The binder, an antibody Fv, covers a largely helical surface on a DUF768 domain-containing protein from an unclassified Bradyrhizobium. Charged side chains alternate with small hydrophobic patches across this surface, and acidic residues sit at both ends.

Target sequence: MSERVIAFVEQWVTNNVHAGAPAEGEDIQAKSLAQQCRAEALAAGIPAAEIDDEFDDLTAFMSAQIQEANEREEGRS

Starting design: VH: QVQLQQSGAELMKPGASVKISCKATGYTKNNYWMAWVKQRPGHGLEWIGEIYVGSGETNYNEKFKGKATFTADTSSNTAYMQLSSLTSEDSAVYYCARESDQGTGLAYWGQGTTLTVSS VL: DIQMTQTTSSLSASLGDRVTISCRASQDINILLNWYQQKPDGTVKLLIYYATVLESGVPSRFSGSGSGTDYSLTISNLEQEDIATYFCQQTYSSPYTFGGGTKLEIK

The two are predicted to dock like this:
Amino acid sequence: MSERVIAFVEQWVTNNVHAGAPAEGEDIQAKSLAQQCRAEALAAGIPAAEIDDEFDDLTAFMSAQIQEANEREEGRS
Amino acid sequence: QVQLQQSGAELMKPGASVKISCKATGYTKNNYWMAWVKQRPGHGLEWIGEIYVGSGETNYNEKFKGKATFTADTSSNTAYMQLSSLTSEDSAVYYCARESDQGTGLAYWGQGTTLTVSS
Amino acid sequence: DIQMTQTTSSLSASLGDRVTISCRASQDINILLNWYQQKPDGTVKLLIYYATVLESGVPSRFSGSGSGTDYSLTISNLEQEDIATYFCQQTYSSPYTFGGGTKLEIK
């Protein structure tokens, strides 16, 4: 269990995953977000193995985060 | 271990359509991106597009829209690519390739399917 | 579309050599670059993803480097089994384009 990986990904999601109408479908958006998050984690010095140990399916995690953000926005409007 | 088995070589006439299959065997997750890649001699590798085998969502290279159509059958772990209105430019080896379990690169490749379009 | 350029189409080297294969993107791809090996029989293997991360089971004599638009694959201590064509691919923006390939031969 790596608390720094969880903290990094949660902060990254807060900064980068927003409600809205994406240019492409939800699965494509989730894949793009997962790739960007991994790239930024690696650049921050978090080894790929550490990310993979904590997030077995980061794309699916991003799908869930997109849905959560959309649900929050619908409840606010 | 995941293995991708593609359908056999095809000899087709111009104007016809062909459907190439790609069956995943071994342990595989239920939701994954499957890409399709074209290789002609002297042209290297061309990314045609991809399909998310959980949802059926597709993402095509604009160059191949109207030429290639992806489908998937999750119950048999088989992806399909149909090529329509065949011309000699479609003669190539076509690969299916599945993303790694982590979704990071195309870790698993089929053996390729040779398509020859001749009049 | 992002164009990926491998300026060296063919490279000849001796066993035990260290070789470097270059790949340049037409724009910044933020390390979202993969390297593939295609053997003469057509079989394709993922070597490296995200510019530097070695895929499981790939020998440590393979390494990747680069950032921005310029990327490299290095093979140290060249072996006979390394005879192949090497392709880079960007995954920053669809379509996820490949480089033209670099064919490596052992003299």
């Amino acid at each position: 269990m790596s608390e720094r990986v969880i903290a990094f990904v949660e902060q990254w999601v807060t900064n980068n995953v927003h409600a809205g109408a994406p240019a492409e479908g939800e699965d494509i958006q989730a894949k793009s977000l997962a790739q960007q998050c991994r790239a930024e984690a690696l650049a921050a010095g978090i080894p790929a193995a550490e990310i993979d140990d904590e997030f077995d399916d980061l794309t699916a995690f991003m799908s869930a985060q997109i849905q959560e953000a959309n649900e929050r926005e619908e409840g606010r409007s | 271990q995941v293995q991708l088995q593609q359908s056999g070589a095809e000899l087709m006439k111009p104007g016809a359509s062909v459907k190439i299959s790609c069956k995943a065997t071994g342990y595989t997750k239920n939701n994954y991106w499957m890409a399709w890649v074209k290789q002609r001699p002297g042209h290297g590798l061309e990314w045609i597009g991809e399909i998310y085998v959980g949802s059926g969502e597709t993402n095509y290279n604009e160059k191949f829209k109207g030429k290639a159509t992806f489908t998937a059958d999750t119950s048999s772990n088989t992806a399909y690519m149909q090529l329509s209105s065949l011309t000699s430019e479609d003669s190539a080896v076509y690969y299916c390739a599945r993303e790694s379990d982590q979704g990071t690169g195309l870790a698993y490749w089929g053996q390729g399917t040779t398509l020859t379009v001749s009049s | 579309d992002i164009q990926m350029t491998q300026t060296t189409s063919s490279l000849s080297a001796s066993l035990g050599d260290r070789v470097t294969i270059s790949c340049r993107a037409s724009q910044d791809i933020n390390i979202l670059l993969n390297w593939y090996q295609q053997k003469p029989d057509g079989t394709v293997k993922l070597l490296i993803y995200y510019a530097t991360v070695l895929e499981s089971g790939v020998p440590s004599r393979f390494s990747g480097s680069g950032s921005g638009t310029d990327y490299s694959l290095t093979i140290s201590n060249l072996e006979q089994e390394d005879i192949a064509t090497y392709f880079c691919q960007q995954t920053y923006s669809s379509p996820y384009t490949f480089g033209g390939g670099t064919k490596l031969e052992i003299k």

Numbering is sequential along each chain. Binder residues are marked VH or VL, and unmarked residues belong to the target. At the start, VH CDR-H1 and CDR-H2 surround D27, I28 and K31, the VL loops lie along the helix from Q35 to L42, and CDR-H3 reaches R38 and D52.

Every structure and outcome here comes from computation, not measurement. Each variant is compared with the parent, the best design up to that point.

## Variant 1

Put simply, VH Q102E with VL I31H/L32M/Y50H is predicted to make this binder stick to the target much less tightly. The complex cannot be placed with confidence, so the new contacts are unknown. In the parent, the three VL residues cover Q35, R38, A39 and L42, while VH Q102 rests against D52. Polar histidines may suit the hydrophobic patch poorly, and a glutamate could repel D52.

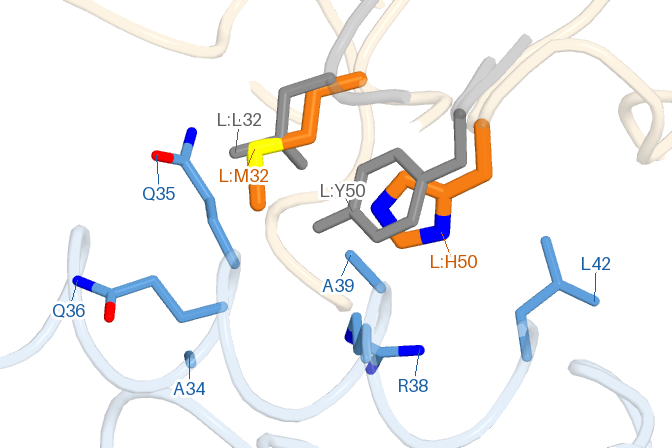
VL Y50H and L32M near Q35, R38, A39 and L42, with old side chains gray, new ones orange and target residues blue. Only one of the repeated predictions is pictured each time, with dashes for its possible hydrogen bonds; the text goes by what most predictions agree on, which may be fewer bonds.

## Variant 2

The variant combining VH S55G with VL L32V/Y50R/Y96D is thought to leave the binder far less able to bind, again without a reliable model of the complex. Glycine cannot keep the side-chain hydrogen bond from VH S55 to D27, and arginine replaces the VL Y50 ring with a positive charge near R38. Either could matter, as could the other substitutions.

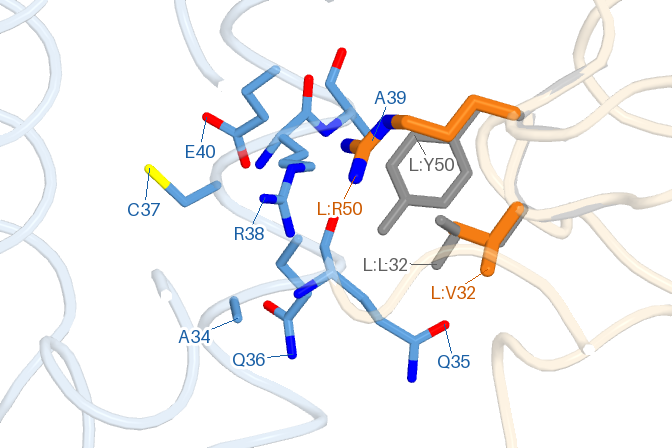
VL Y50R and L32V, overlaid on the parent's pose near Q35, R38 and A39.

## Variant 3

For VH Y52D, we'd expect weaker binding than the parent's. This CDR-H2 tyrosine lies against D27, and aspartate trades that packing for a negative charge beside another. Elsewhere, VH E99 gains a salt bridge to K31 and VH G103 a backbone hydrogen bond to Q35, while VL V53 leaves L42. The lost ring and the repulsion probably outweigh the gains.

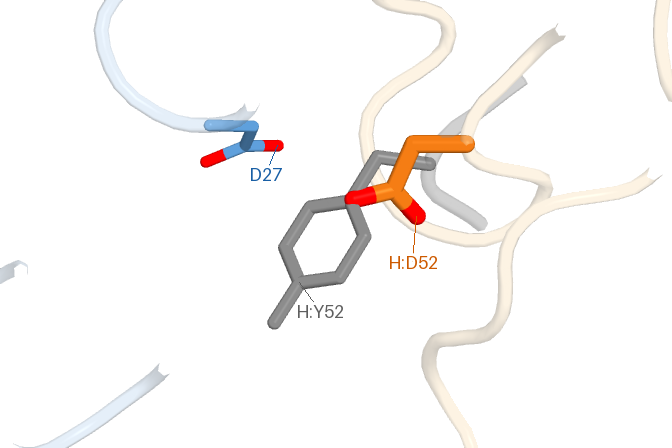
VH Y52D beside D27.

## Variant 4

Predicted affinity for VH W33F stays about the same, and the parent is kept. Phenylalanine covers D27, I28 and K31 as the CDR-H1 tryptophan does, and VH E99 again pairs with K31. A smaller aromatic ring appears sufficient here.

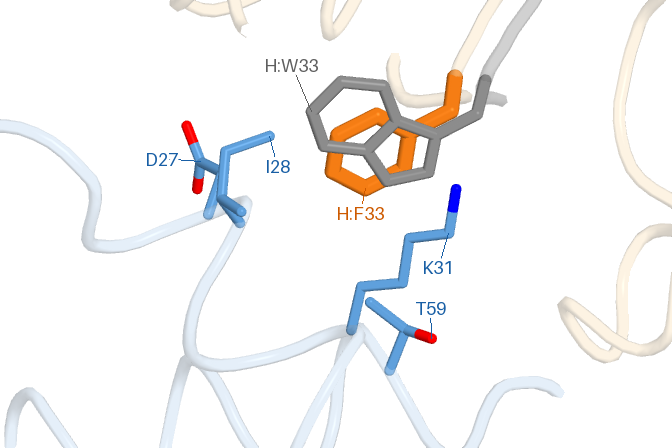
VH W33F among D27, I28 and K31.

## Variant 5

Set against the parent, VH T104G is computed to be the superior binder, and it becomes the new parent. The CDR-H3 threonine leans on R38, whereas glycine makes no lasting contact, and VL Y50 now extends its packing to Q35. Removing a branched side chain may relieve crowding or let the loop settle, though the contacts alone do not establish why it helps.

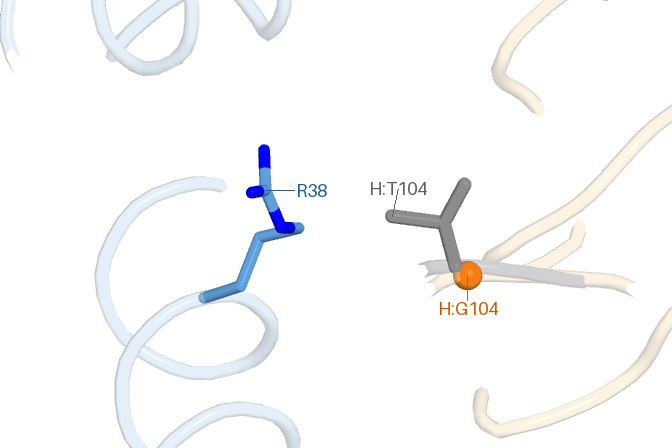
VH T104G next to R38.

## Variant 6

VH S55V/Q102K with VL N30L/Y50R is predicted to make the binder hold on much less tightly, and no dependable pose emerges. Valine lacks the hydroxyl that VH S55 offers D27, and arginine at VL 50 again threatens to repel R38. Lysine at VH 102 could in principle suit D52, but this combination cannot tell us.

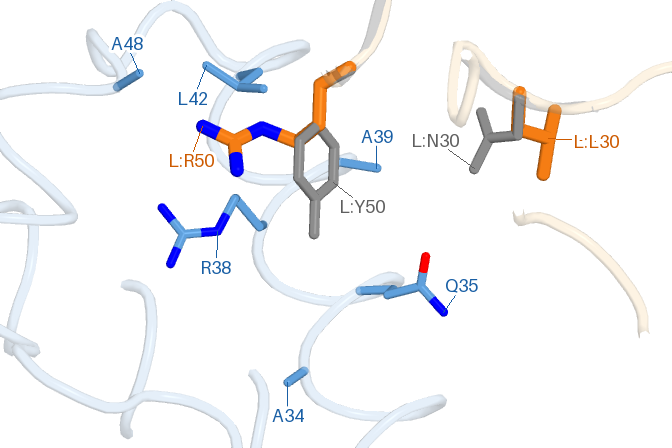
VL Y50R and N30L, overlaid on the parent's pose near Q35, R38, A39 and L42.

## Variant 7

VH Y52M with VL N30T/I31F/L32G is thought to leave the binder far less able to bind. Methionine only grazes D27, where the tyrosine made firm contact. In CDR-L1, VL F31 meets A43 instead of A39, and VL G32 gives up the leucine's contact with Q35. VL T91 also loses its hydrogen bond to Q35, and VL V53 its contact with L42. Both chains seem to lose their close fit.

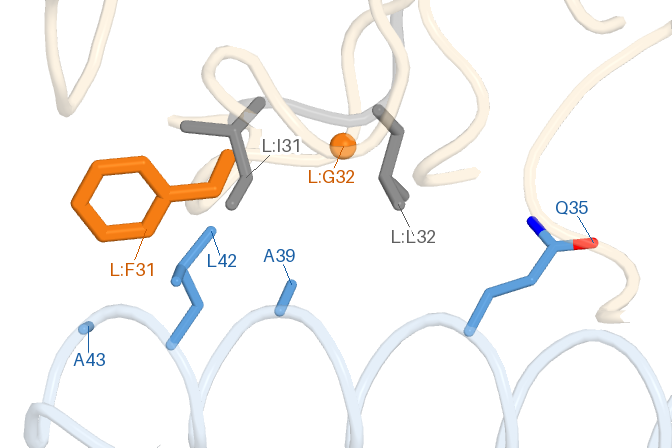
VL I31F and L32G along Q35, A39, L42 and A43.

## Variant 8

For VH N30T/D101I/Q102R with VL Y92N, we'd expect stronger binding than the parent's, so all four substitutions are carried forward. VH R102 keeps the backbone hydrogen bond to R38 and the packing on D52, and adds a salt bridge to D52. VH I101 lies against D57, replacing an aspartate that brushed the like-charged D56. VH E99 and VL Y96 also close in on K31.

VH 30 and VL 92 stay out of steady contact, so a better charge match between CDR-H3 and this acidic patch is the likeliest explanation. No substitution is tested alone, however.

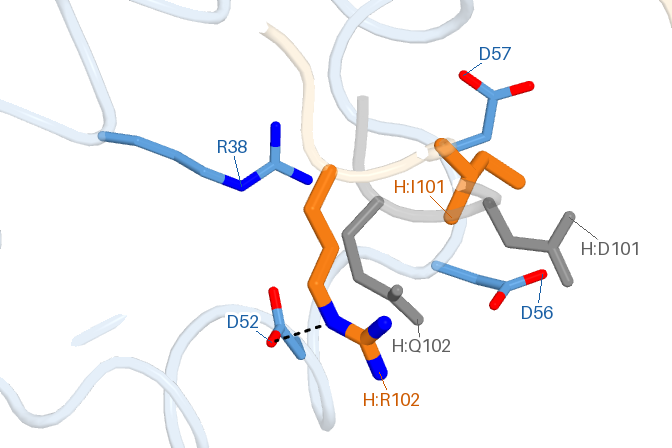
VH Q102R and D101I among R38, D52, D56 and D57.

## Variant 9

Predicted affinity for VH G103R drops sharply, and the model no longer settles on a trustworthy complex. The CDR-H3 glycine just skims R38. Arginine would bring bulk and like charge to that spot, and might also restrict a backbone shape that glycine allows.

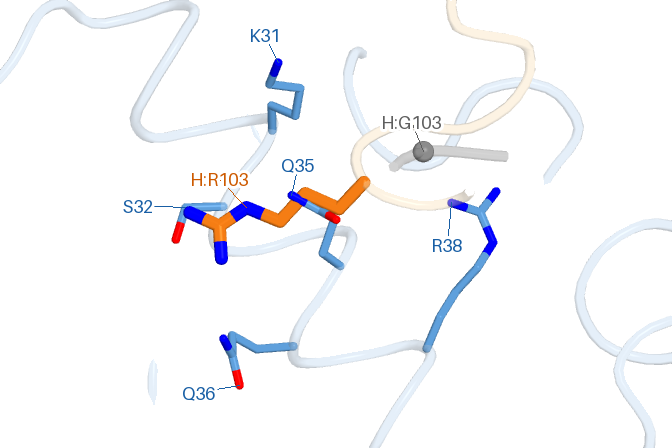
VH G103R, overlaid on the parent's pose near Q35 and R38.

## Variant 10

VL T52K is set against the parent, and its computed binding is essentially indistinguishable, so it is not adopted. Neither side chain at this CDR-L2 position holds a contact with the target, which probably explains the tolerance. VL Y96 slips off K31 with no evident cost.

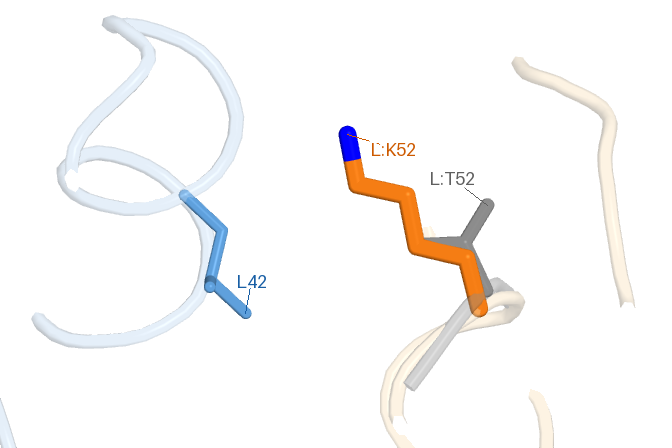
VL T52K, with L42 shown on the target.

## Variant 11

Put simply, VH Y52I with VL Y50R/T91P/Y96M should, by prediction, loosen the binder's grip greatly. There is no credible pose to inspect. The variant removes aromatic rings from D27, K31 and the Q35 to L42 stretch, and proline cannot reproduce the hydrogen bond from VL T91 to Q35. Every variant with VL Y50R so far fares badly, but each carries other plausible causes.

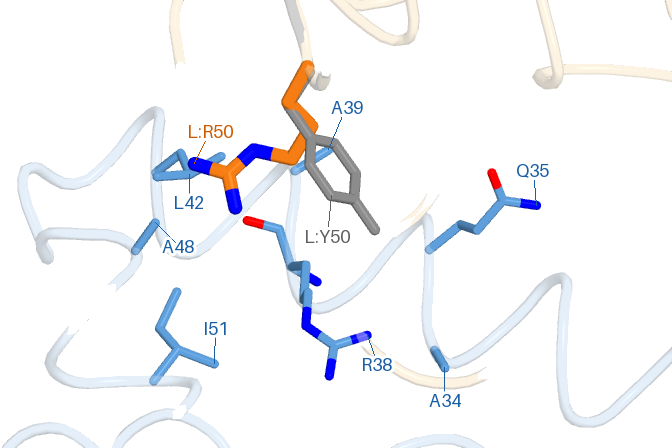
VL Y50R, overlaid on the parent's pose near Q35, R38, A39 and L42.

## Variant 12

VH E57Y is thought to leave the binder less able to bind. The CDR-H2 glutamate sits near the like-charged D27, yet it hydrogen bonds to the backbone of D27 and I28. Tyrosine still covers G25, D27 and I28 but loses those bonds, and VH N59 leaves I28. Exposed backbone NH groups near the start of a helix welcome a carboxylate, which may be worth more than the repulsion costs.

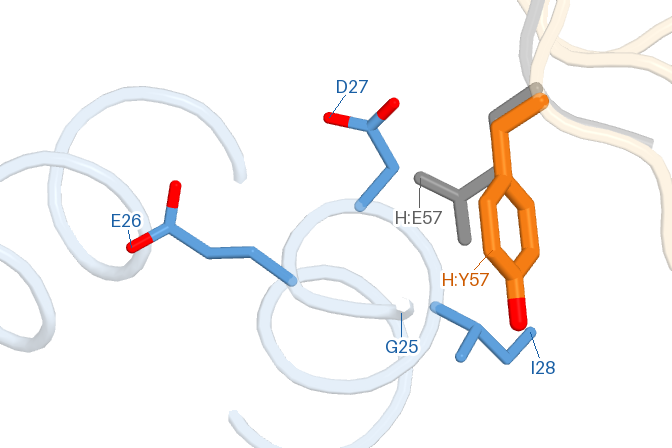
VH E57Y against G25, D27 and I28.

## Variant 13

For VH S55R/I101T with VL T52K/N92K, we'd expect binding on par with that of the parent, which stays. VH R55 exchanges the serine's hydrogen bond for packing and a salt bridge with D27. VH T101 keeps the contact with D57 and hydrogen bonds to the D56 backbone. Neither lysine engages the target, while VL I31 leaves L42 and VL Y96 leaves K31. Gains and losses may cancel, or the exposed polar contacts may simply add little.

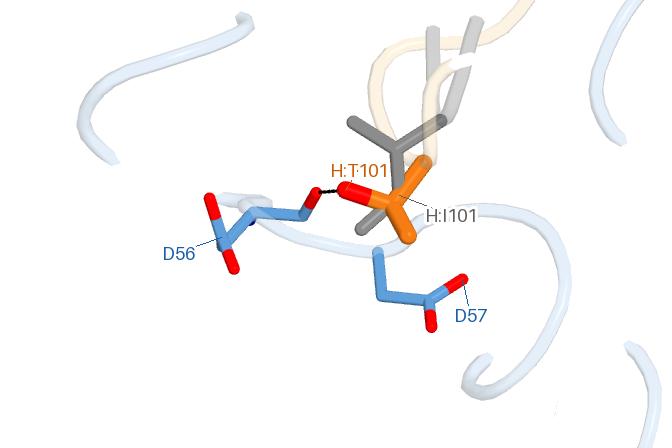
VH I101T beside D56 and D57.

## Variant 14

Predicted affinity for VH K29F/G54A/I101D/G103I goes down. Restoring aspartate at VH 101 loses the contact with D57 and returns negative charge near the acidic loop. VH I103 finds no stable contact, and VL Y96 comes off K31. VH 29 and VH 54 do not engage the target before or after, so the CDR-H3 substitutions are the more natural suspects, although indirect effects remain possible.

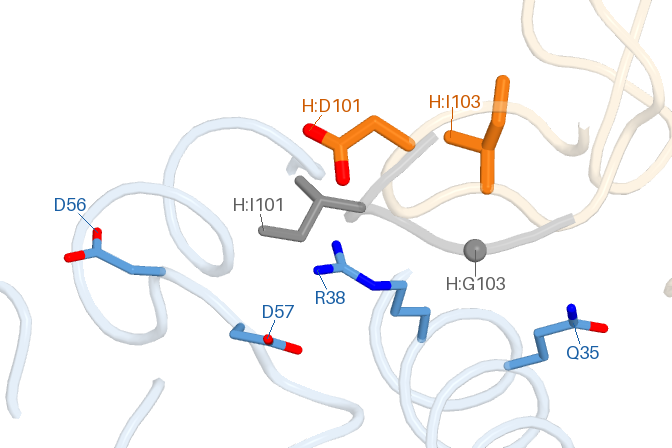
VH I101D and G103I near Q35, R38, D56 and D57.

## Variant 15

Against the parent, VH T58S/I101H/R102D with VL Y50W is modelled as far inferior in binding. VH D102 abandons D52 for a salt bridge with R38 and contacts with A34, L58 and T59, which brings it close to the like-charged D57. VH H101 moves from D57 to a hydrogen bond with D52. VL W50 keeps R38 and L42 and reaches A48, but loses Q35 and A39, while VH E99 and VL Y96 stop packing against K31. The new contacts apparently fail to repay the disruption of the old ones.

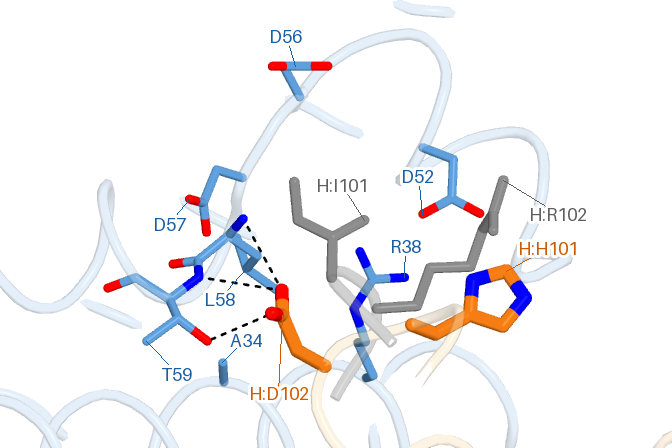
VH R102D and I101H among R38, D52, D57, L58 and T59.

## Variant 16

VH W33Y is predicted to make the binder stick much less tightly. Tyrosine stays against D27 and K31 and gains a hydrogen bond to the D27 backbone, but it loses I28. VH E57 also loses its bond to the I28 backbone, and VL Y96 its contact with K31. Since phenylalanine is tolerated in an earlier parent, the hydroxyl is the likely problem, perhaps drawing the ring away from I28.

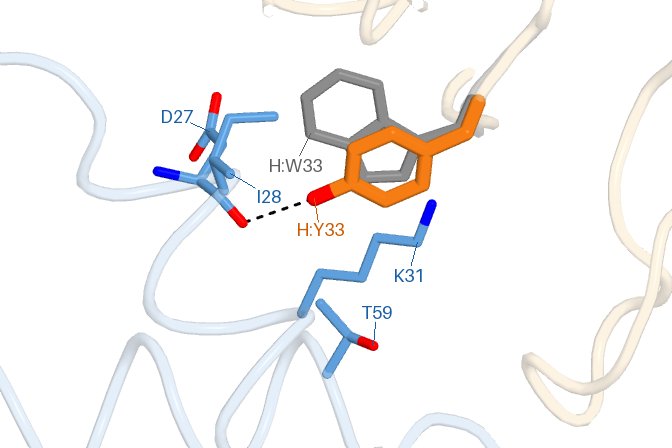
VH W33Y among D27, I28 and K31.

## Variant 17

VL Y49R is thought to leave the binder far less able to bind, with the complex too uncertain to read. This framework tyrosine has only a glancing contact with D52, which does not explain so large an effect. It may support the neighboring CDR loops in a way arginine cannot.

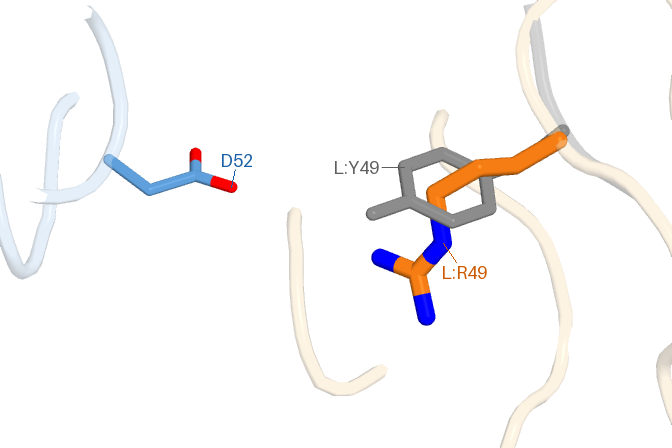
VL Y49R, overlaid on the parent's pose near D52.

## Variant 18

For VH E50S, we'd expect much weaker binding than the parent's, and the binder cannot be confidently positioned. The CDR-H2 glutamate forms a salt bridge with K31, which the short, neutral serine cannot replace. That lysine is flanked by aromatic rings, so it may depend heavily on this countercharge.

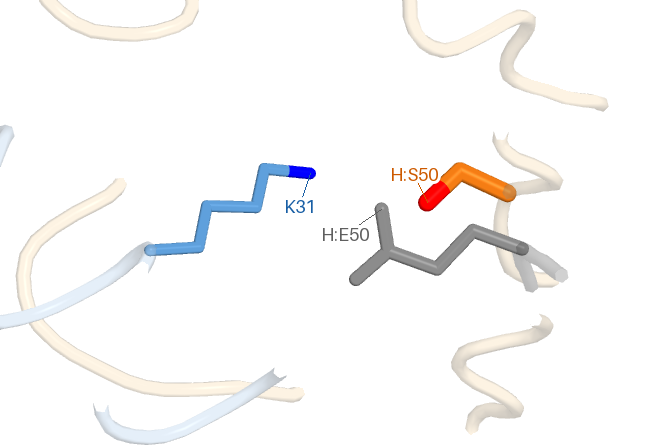
VH E50S, with K31 shown on the target.

## What this target wants

The best design is variant 8, which carries VH N30T/D101I/Q102R/T104G and VL Y92N. It is predicted to bind better than the starting design, with moderate confidence in the modelled interface.

Final design: VH: QVQLQQSGAELMKPGASVKISCKATGYTKTNYWMAWVKQRPGHGLEWIGEIYVGSGETNYNEKFKGKATFTADTSSNTAYMQLSSLTSEDSAVYYCARESIRGGGLAYWGQGTTLTVSS VL: DIQMTQTTSSLSASLGDRVTISCRASQDINILLNWYQQKPDGTVKLLIYYATVLESGVPSRFSGSGSGTDYSLTISNLEQEDIATYFCQQTNSSPYTFGGGTKLEIK

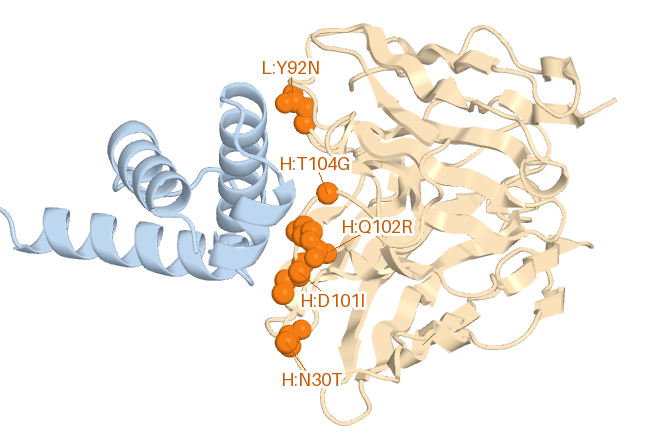
The whole final complex, with the target pale blue, the binder pale orange and side chains that differ from the start as orange spheres.

Around D27, I28 and K31, the predictions favor aromatic packing supported by well-placed acids. That means tryptophan or phenylalanine at VH 33, tyrosine at VH 52, glutamate at VH 57 for the target backbone, and glutamate at VH 50 for K31, joined there by VH E99.

In CDR-H3, they favor glycine at VH 103 and VH 104 near R38. With less certainty, they favor a neutral side chain at VH 101 and arginine at VH 102 facing the D52 to D57 patch.

Along Q35 to L42, they favor keeping the hydrophobic cover of VL I31, L32, Y50 and V53 and the hydrogen bond from VL T91, though this evidence comes from combined substitutions. The framework residue VL Y49 is also best kept.

The predictions argue against an acid at VH 52, tyrosine at VH 33, arginine at VH 103 or VL 49, and giving up the glutamates at VH 50 and VH 57. A new hydrogen bond or salt bridge is not enough if it displaces contacts that already fit.